# A nanobody against a bacterial heavy metal-associated domain protein

Target, a heavy metal-associated domain protein: MKKVYKIEVDCANCANKIQDAVEKIEGVEAAKINFMLQKLTVTYAEGVDVKLKLDEIVKLAKKIEPDFVLN

Starting nanobody (both chains numbered sequentially): QVQLVESGGGSVQAGGSLRLSCAASGSIDSGWAFGWFRQAPGKEREGVAALNPGRGRTYYADSVKGRFTVSLDNAKNTVYLQMNSLKPEDTALYYCAAWLTTPSGYSDGFQIIYWGQGTQVTVSA

All structures and effects on binding described here were computed, not measured, and may be mistaken.

## CDR3 and the CDR2 arginine at position 57

Ser107Thr left predicted binding essentially unchanged, and the starting design remained the current lead. Neither side chain made lasting contact with the target from this CDR3 position, so the added methyl group apparently had nothing to engage.

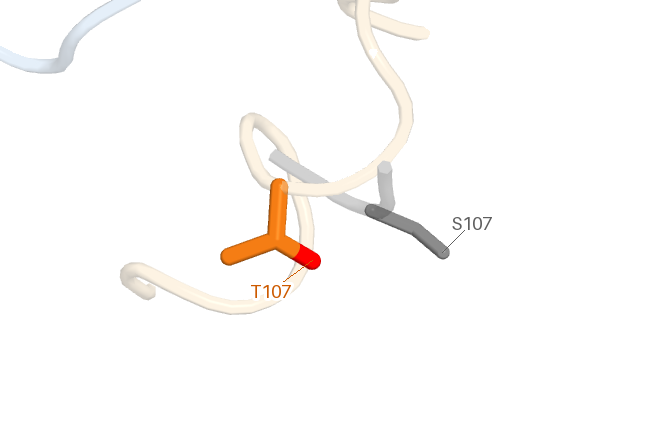
Ser107Thr is shown with the old side chain gray and the new one orange, while target residues, blue in these close-ups, are too distant to appear. Dashes in these pictures mark polar contacts in a single prediction; a bond that most other predictions lack is treated as absent in the text.

Arg57Glu + Tyr106Glu + Gly109Glu was a poorer predicted binder and could not be placed reliably on the target. In the current lead, Arg57 formed a salt bridge with the target's Asp10, Tyr106 lay against its Tyr5, Lys6 and Lys39, and Gly109 grazed its Val4. Glutamate facing Asp10 could turn attraction into repulsion, although the three effects were inseparable.

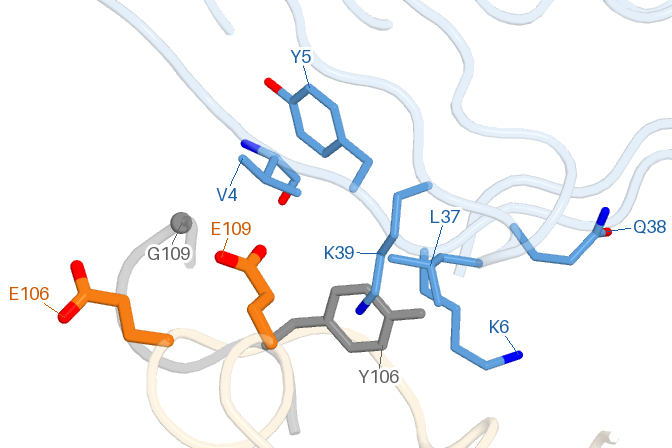
Tyr106Glu and Gly109Glu are shown with target residues Val4, Tyr5, Lys6 and Lys39.

Thr101Tyr was predicted to destabilize the complex. Thr101 in CDR3 had shared a hydrogen bond involving backbone with the target's Lys6. The variant's pose was uncertain, so crowding by the much larger ring was only a possible explanation.

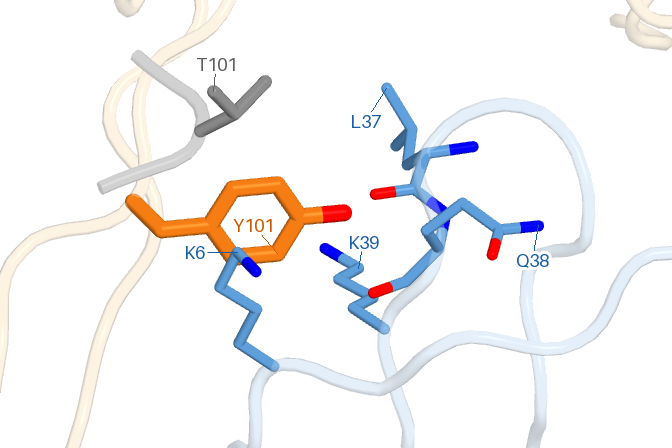
Thr101Tyr, overlaid on the earlier pose, is shown near target residues Lys6, Leu37, Gln38 and Lys39.

Arg57Tyr on its own gave a poorer predicted binder with no dependable binding mode. A neutral tyrosine cannot reproduce the salt bridge to the target's Asp10, and this single mutation suggested that the charge pair helped hold CDR2 in place.

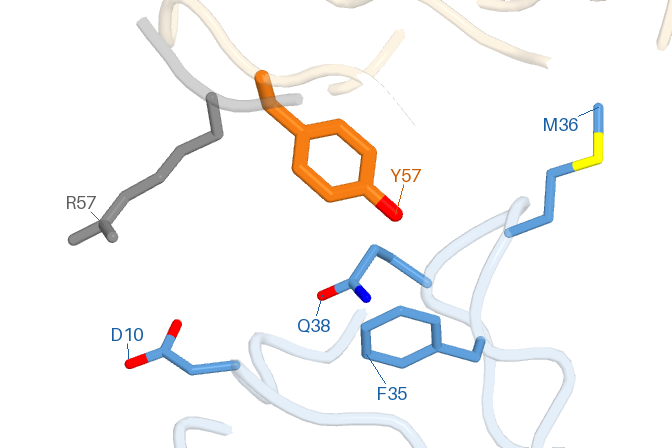
Arg57Tyr is shown with target residues Asp10, Phe35, Met36 and Gln38.

Arg57His + Tyr59Met + Ile113Tyr was also predicted to destabilize the complex, and its orientation was unresolved. Histidine is short and mostly uncharged, making it an unlikely substitute opposite the target's Asp10. The variant also replaced Tyr59, which had rested on the target's Phe35 and Gln38, and Ile113, which had covered its Leu37. Any of these could have contributed.

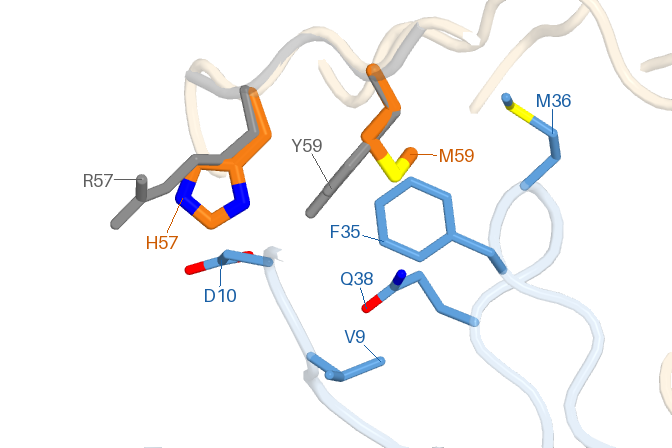
Tyr59Met and Arg57His, overlaid on the earlier pose, are shown near target residues Asp10, Phe35 and Gln38.

Arg57Tyr + Trp99Met + Gly109Ile produced a poorer predicted binder, again without a trustworthy pose. It removed the Trp99 ring from the target's Leu37 and added bulk near its Val4. Because Arg57Tyr had been unfavorable alone, the result said little about the other two mutations. The starting design was still the current lead.

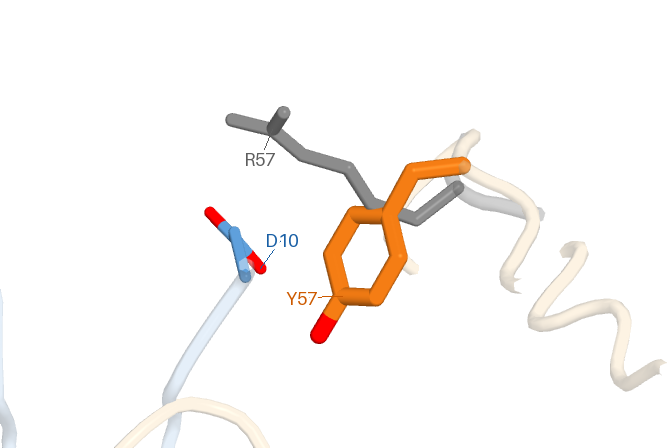
Arg57Tyr, overlaid on the earlier pose, is shown with the target's Asp10.

## CDR3 beside the target's first strand

Gly109Val + Phe110Glu was predicted to stabilize the complex and became the current lead. Both original residues had only brushed the target's Val4. Val109 made no persistent contact, but Glu110 formed a salt bridge with the target's Lys2, a natural pairing for this lysine-rich segment.

The binder's Arg55 also rearranged, trading its salt bridge with the target's Asp10 for a hydrogen bond to the Ile7 backbone and packing against the like-charged Lys6. The binder's Phe37 and Tyr106 lost their packing on the target's Leu37 and Lys6, respectively. The new charge pair was a plausible source of the gain, but neither mutation was tested alone.

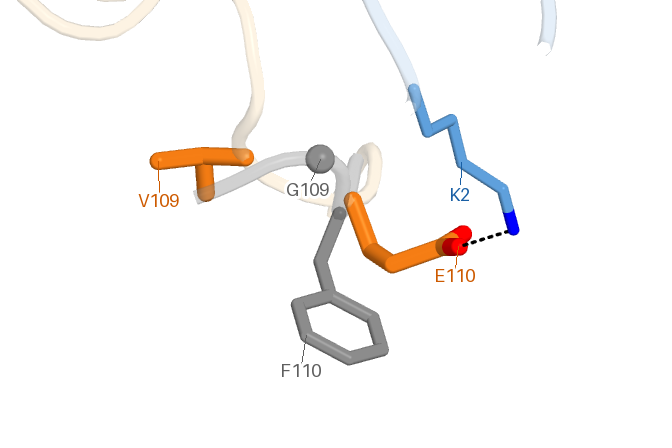
Phe110Glu and Gly109Val are shown near the target's Lys2, with the old binder overlaid on the new pose.

Leu100Met made no appreciable difference to predicted binding and was not kept. Leucine and methionine both only skimmed the target's Lys39, consistent with a peripheral position that tolerated either hydrophobic side chain.

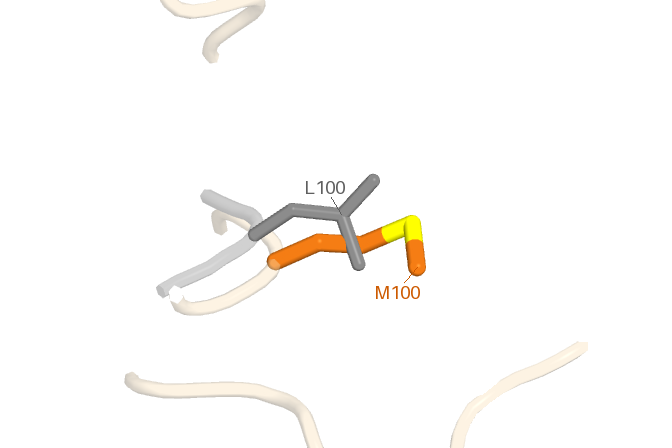
Leu100Met is shown with no target residue near enough to draw.

Ser107Pro was likewise neutral in the prediction, so serine stayed. In the current lead, Ser107 made a backbone-to-backbone hydrogen bond with the target's Val4. Proline, which lacks an amide hydrogen, lost that bond and merely grazed the target's Lys2, while Arg55 lost a hydrogen bond to the target's Asn71. Both bonds appeared dispensable.

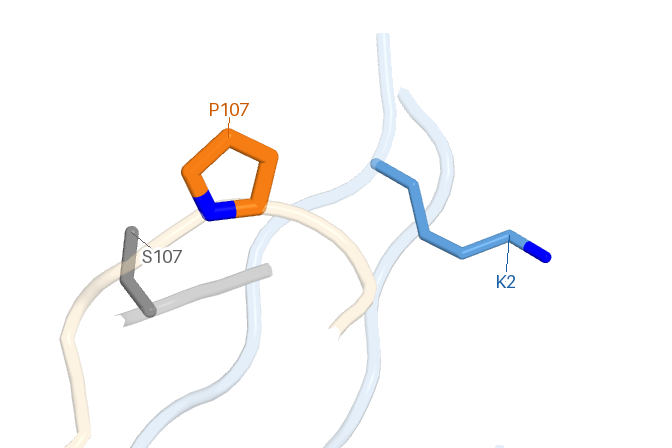
Ser107Pro is shown near the target's Lys2, with the old binder overlaid on the new pose.

## CDR2 against the target's Phe35, Met36 and Glu8

Tyr59Trp + Asp108Ser + Gln111Ser was a much poorer predicted binder, with no well-defined placement. It enlarged the ring lying on the target's Phe35 and Gln38, removed a negative charge near its Lys2 and Lys3, and shortened a side chain that had rested on its Leu37. The loss could not be assigned among them.

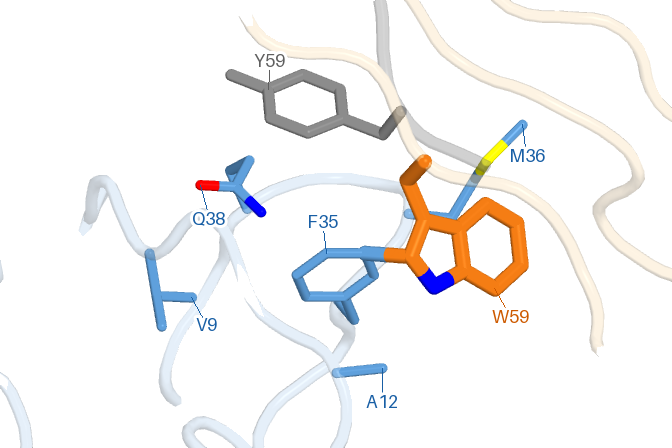
Tyr59Trp is shown with target residues including Phe35, Met36 and Gln38.

Tyr59Ser alone was predicted to destabilize the complex greatly, leaving the pose uncertain. Serine retains a hydroxyl but offers no broad face to the target's Phe35 and Gln38, so the ring probably mattered. The methionine and tryptophan variants were consistent with a specific preference for tyrosine, though both carried other mutations.

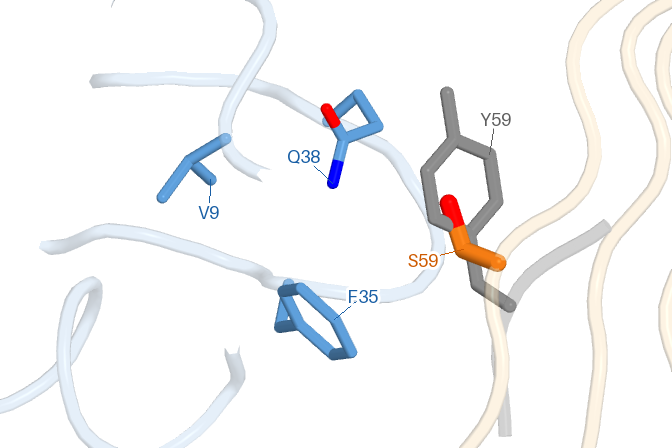
Tyr59Ser is shown with target residues Val9, Phe35 and Gln38.

Ala50Asn + Thr101Lys + Val109Phe gave a far poorer predicted binder for which no credible pose emerged. Ala50 had sat against the target's Met36, where a larger, polar amide might fit badly. Lys101 would bring positive charge toward the target's Lys6, which threonine had only lightly touched, and Phe109 added bulk where valine had no regular partner. None of these explanations was isolated.

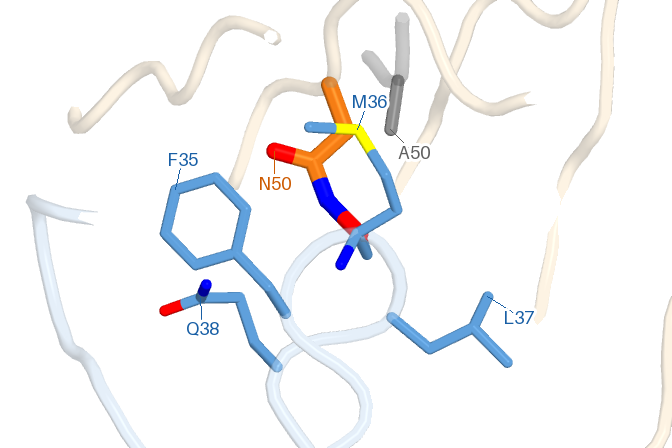
Ala50Asn is shown with target residues Phe35, Met36, Leu37 and Gln38.

Arg55Tyr + Ser107Gly + Asp108Leu was predicted to destabilize the complex severely, and its geometry was unreliable. Arg55 had formed a salt bridge with the target's Glu8, packed on Glu8 and Lys6, and hydrogen-bonded to Asn71 and the Ile7 backbone. Tyrosine would be unlikely to replace that network. However, extra flexibility at 107, beside the target's Val4, or the lost acid at 108, near its Lys2 and Lys3, might also have mattered.

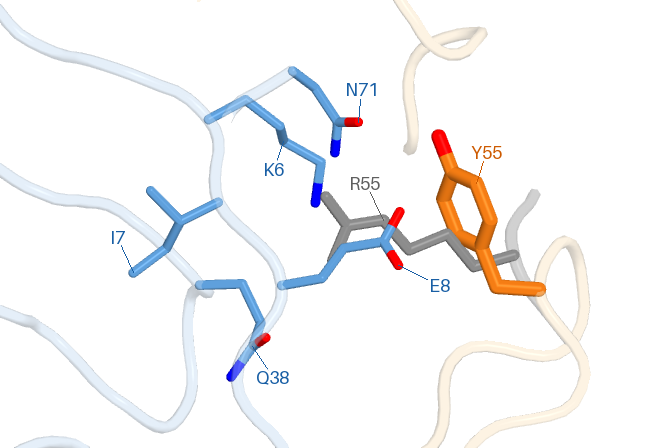
Arg55Tyr is shown with target residues Lys6, Ile7, Glu8 and Asn71.

## CDR3 around the target's Val4, Lys6 and Lys39

Pro103Arg was a better predicted binder and was carried forward as the current lead. Proline had made no stable contact and arginine only grazed the target's Lys6, so direct interaction hardly explained the gain. Its neighbors changed more: Thr101 regained its hydrogen bond with Lys6, and Ser104 packed on that lysine and bonded to its backbone.

Meanwhile, the binder's Arg55, Ser107 and Gln111 gave up contacts with the target's Lys6, Val4 and Leu37, respectively. Removing proline's backbone constraint may have let the loop settle differently.

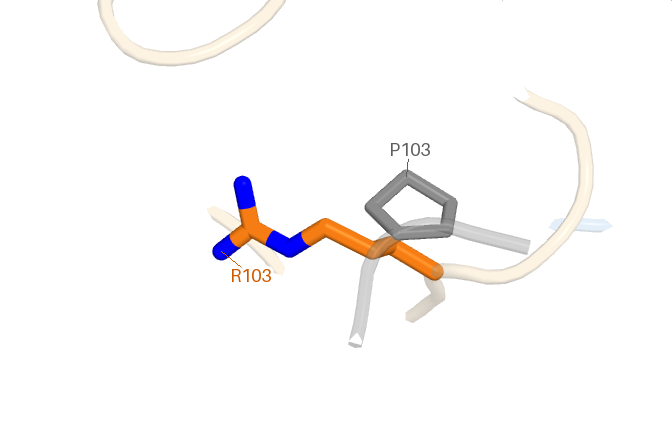
Pro103Arg is shown with the old binder overlaid on the new pose and no target residue within drawing range.

Gln111Tyr was predicted to destabilize the complex substantially and was set aside. Glutamine had made only glancing contact with the target's Val4, Leu37 and Lys39. Tyrosine packed on Val4 and Lys39, and the binder's Glu110 gained a salt bridge to Lys39. Yet the binder's Gly105 and Tyr106 lost their backbone hydrogen bonds with Val4, and Tyr106 stopped packing there. In this version of the loop, the new ring seemingly came at the expense of backbone pairing.

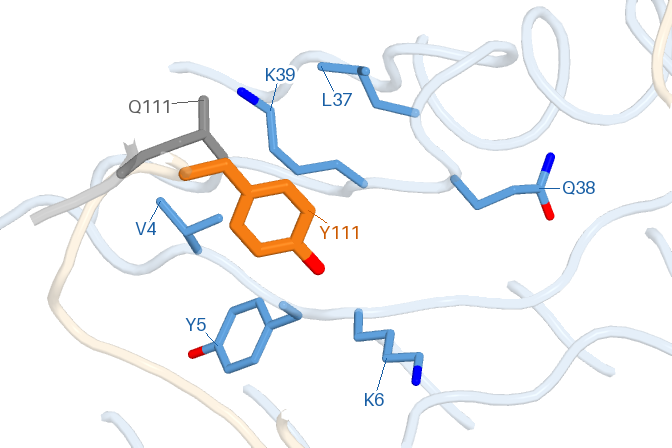
Gln111Tyr is shown with target residues including Val4, Leu37 and Lys39.

Tyr106Ser was predicted to stabilize the complex and became the current lead. Serine surrendered tyrosine's packing on the target's Val4 and its hydrogen bond to Lys39, but kept the backbone bond with Val4. The binder's Thr102 now packed on Val4, Arg55 returned to the target's Lys6, and Arg57 gained a salt bridge with its Glu8.

Against these gains, Thr101 lost its hydrogen bond with Lys6, and Ser104 and Asp108 lost packing on the target's Lys6 and Lys2. The smaller residue may have made room for neighbors while preserving the backbone interaction.

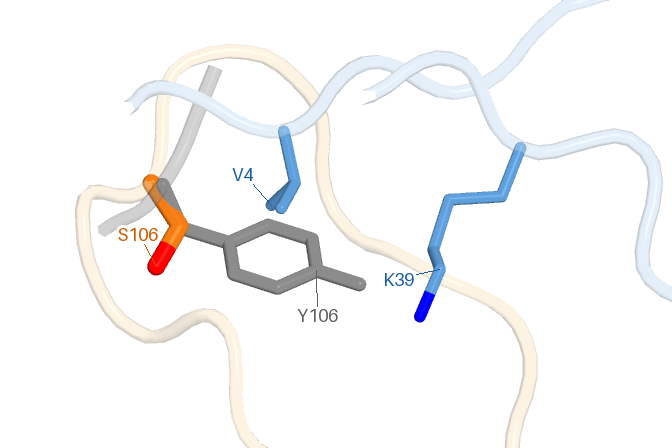
Tyr106Ser is shown with target residues Val4 and Lys39.

Ser104Thr + Asp108Glu, though chemically conservative, was a much poorer predicted binder. Ser104 had packed on the target's Tyr5 and hydrogen-bonded to the backbone of its Lys6 and Asn71, whereas threonine made only marginal contacts. Glu108 lost aspartate's light touch on the target's Val4. The binder's Thr102 also left Val4 and Lys39, and Gly105 lost a hydrogen bond with the target's Lys3. A closely fitted loop may have been unable to accept the added branch, the longer acid, or both.

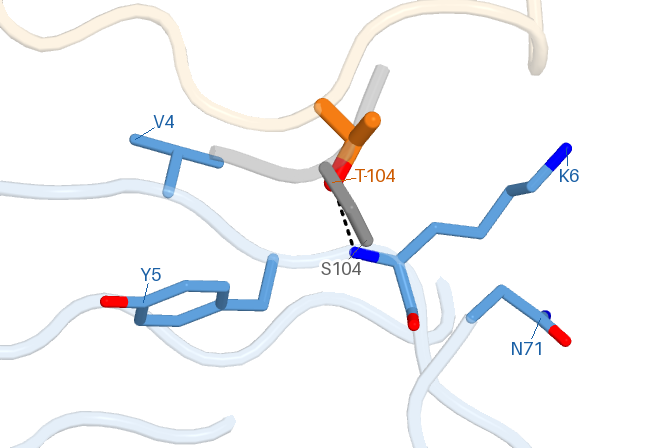
Ser104Thr is shown with target residues Val4, Tyr5, Lys6 and Asn71.

Thr102Val + Ser107Thr + Gln111Tyr was a better predicted binder and took over as the current lead, in a shifted pose. Val102 abandoned threonine's packing on the target's Val4 and Lys39. Position 107 exchanged a hydrogen bond with the target's Lys3 for packing on its Tyr5, Leu54 and Leu70, a nonpolar patch suited to threonine's methyl group. Gln111 had packed on the target's Leu37 and hydrogen-bonded to Lys39. Tyr111 covered both, along with Val4, and bonded to the backbone of Leu37 and Gln38.

The binder's Phe37, Thr101 and Asp108 gained packing on the target's Leu37, Lys6 and Lys3, respectively, while Arg55 lost its Lys6 and Ile7 contacts and Arg57 its Glu8 salt bridge. Ser107Thr had earlier been neutral and Gln111Tyr strongly unfavorable, so their value evidently depended on context. Ser106 and Val102 may have freed space around the target's Val4 for the new ring.

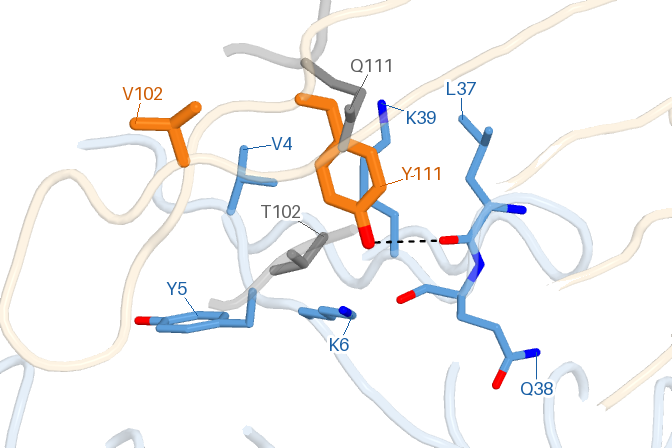
Gln111Tyr and Thr102Val are shown near target residues Val4, Leu37, Gln38 and Lys39, with the old binder overlaid on the new pose.

Tyr111Glu was predicted to destabilize the complex markedly and was not adopted. Glutamate formed a salt bridge with the target's Lys39 and a hydrogen bond with its Asn34, and still packed on Leu37 and Lys39. It lost the Val4 contact and the backbone hydrogen bonds, however, and the pose shifted.

The binder's Phe37, Thr101 and Thr107 came away from the target's Leu37, Lys6 and Tyr5. New contacts from Val102 to the target's Lys6 and Lys39, and from Arg57 to its Glu8, did not compensate. In this arrangement, tyrosine's shape and hydrogen bonding appeared more valuable than a complementary charge.

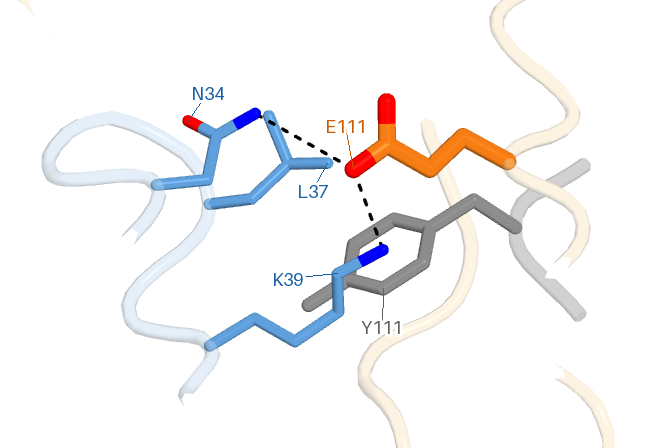
Tyr111Glu is shown near target residues Asn34, Leu37 and Lys39, with the old binder overlaid on the new pose.

## The interface as a whole

The best design carried Thr102Val + Pro103Arg + Tyr106Ser + Ser107Thr + Gly109Val + Phe110Glu + Gln111Tyr, all in CDR3. It was a far better predicted binder than the starting nanobody, and its interface was modelled with confidence.

Final sequence: QVQLVESGGGSVQAGGSLRLSCAASGSIDSGWAFGWFRQAPGKEREGVAALNPGRGRTYYADSVKGRFTVSLDNAKNTVYLQMNSLKPEDTALYYCAAWLTVRSGSTDVEYIIYWGQGTQVTVSA

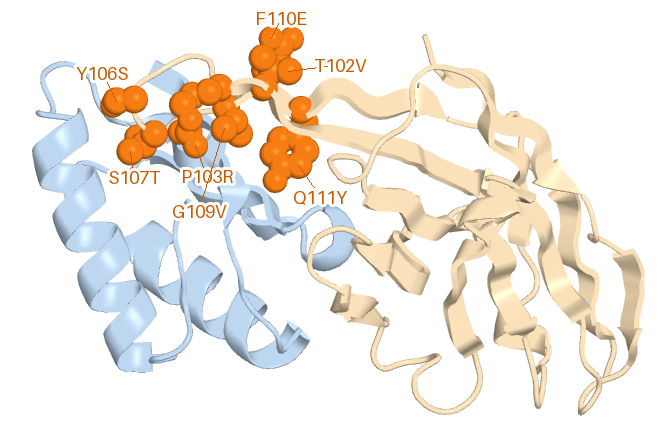
The final complex is shown with the target pale blue, the binder pale orange and the side chains that differ from the start as orange spheres.

In CDR2, the predictions favored keeping Arg57 opposite the target's Asp10 and Tyr59 against its Phe35 and Gln38, each supported by a single mutation. Arg55, paired with the target's Glu8, and the small Ala50, against its Met36, were replaced only in combinations, so the case for them was weaker. The binder's framework Phe37 and CDR3 Trp99 supplied aromatic packing on the target's Leu37.

Along the target's first strand, the favored CDR3 combined backbone pairing with compact side chains. Val109 paired with the backbone of the target's Val4 and packed on Val4, Tyr5 and Lys6. Thr101 rested on Lys6, Thr107 met the target's Tyr5, Leu54 and Leu70, and Asp108 formed a salt bridge with its Lys3. Serine was preferred to tyrosine at 106 and arginine to proline at 103, probably through effects on the loop. Tyrosine at 111 spanned the target's Val4, Leu37 and Lys39, but was favored only once the surrounding loop had changed.

The predictions argued against removing the positive charge at binder position 57 or the ring at 59, putting a bulky residue at 101, and exchanging the fitted Tyr111 for an acid. More generally, they disfavored new side-chain contacts gained at the cost of the loop's fit along the target's strand.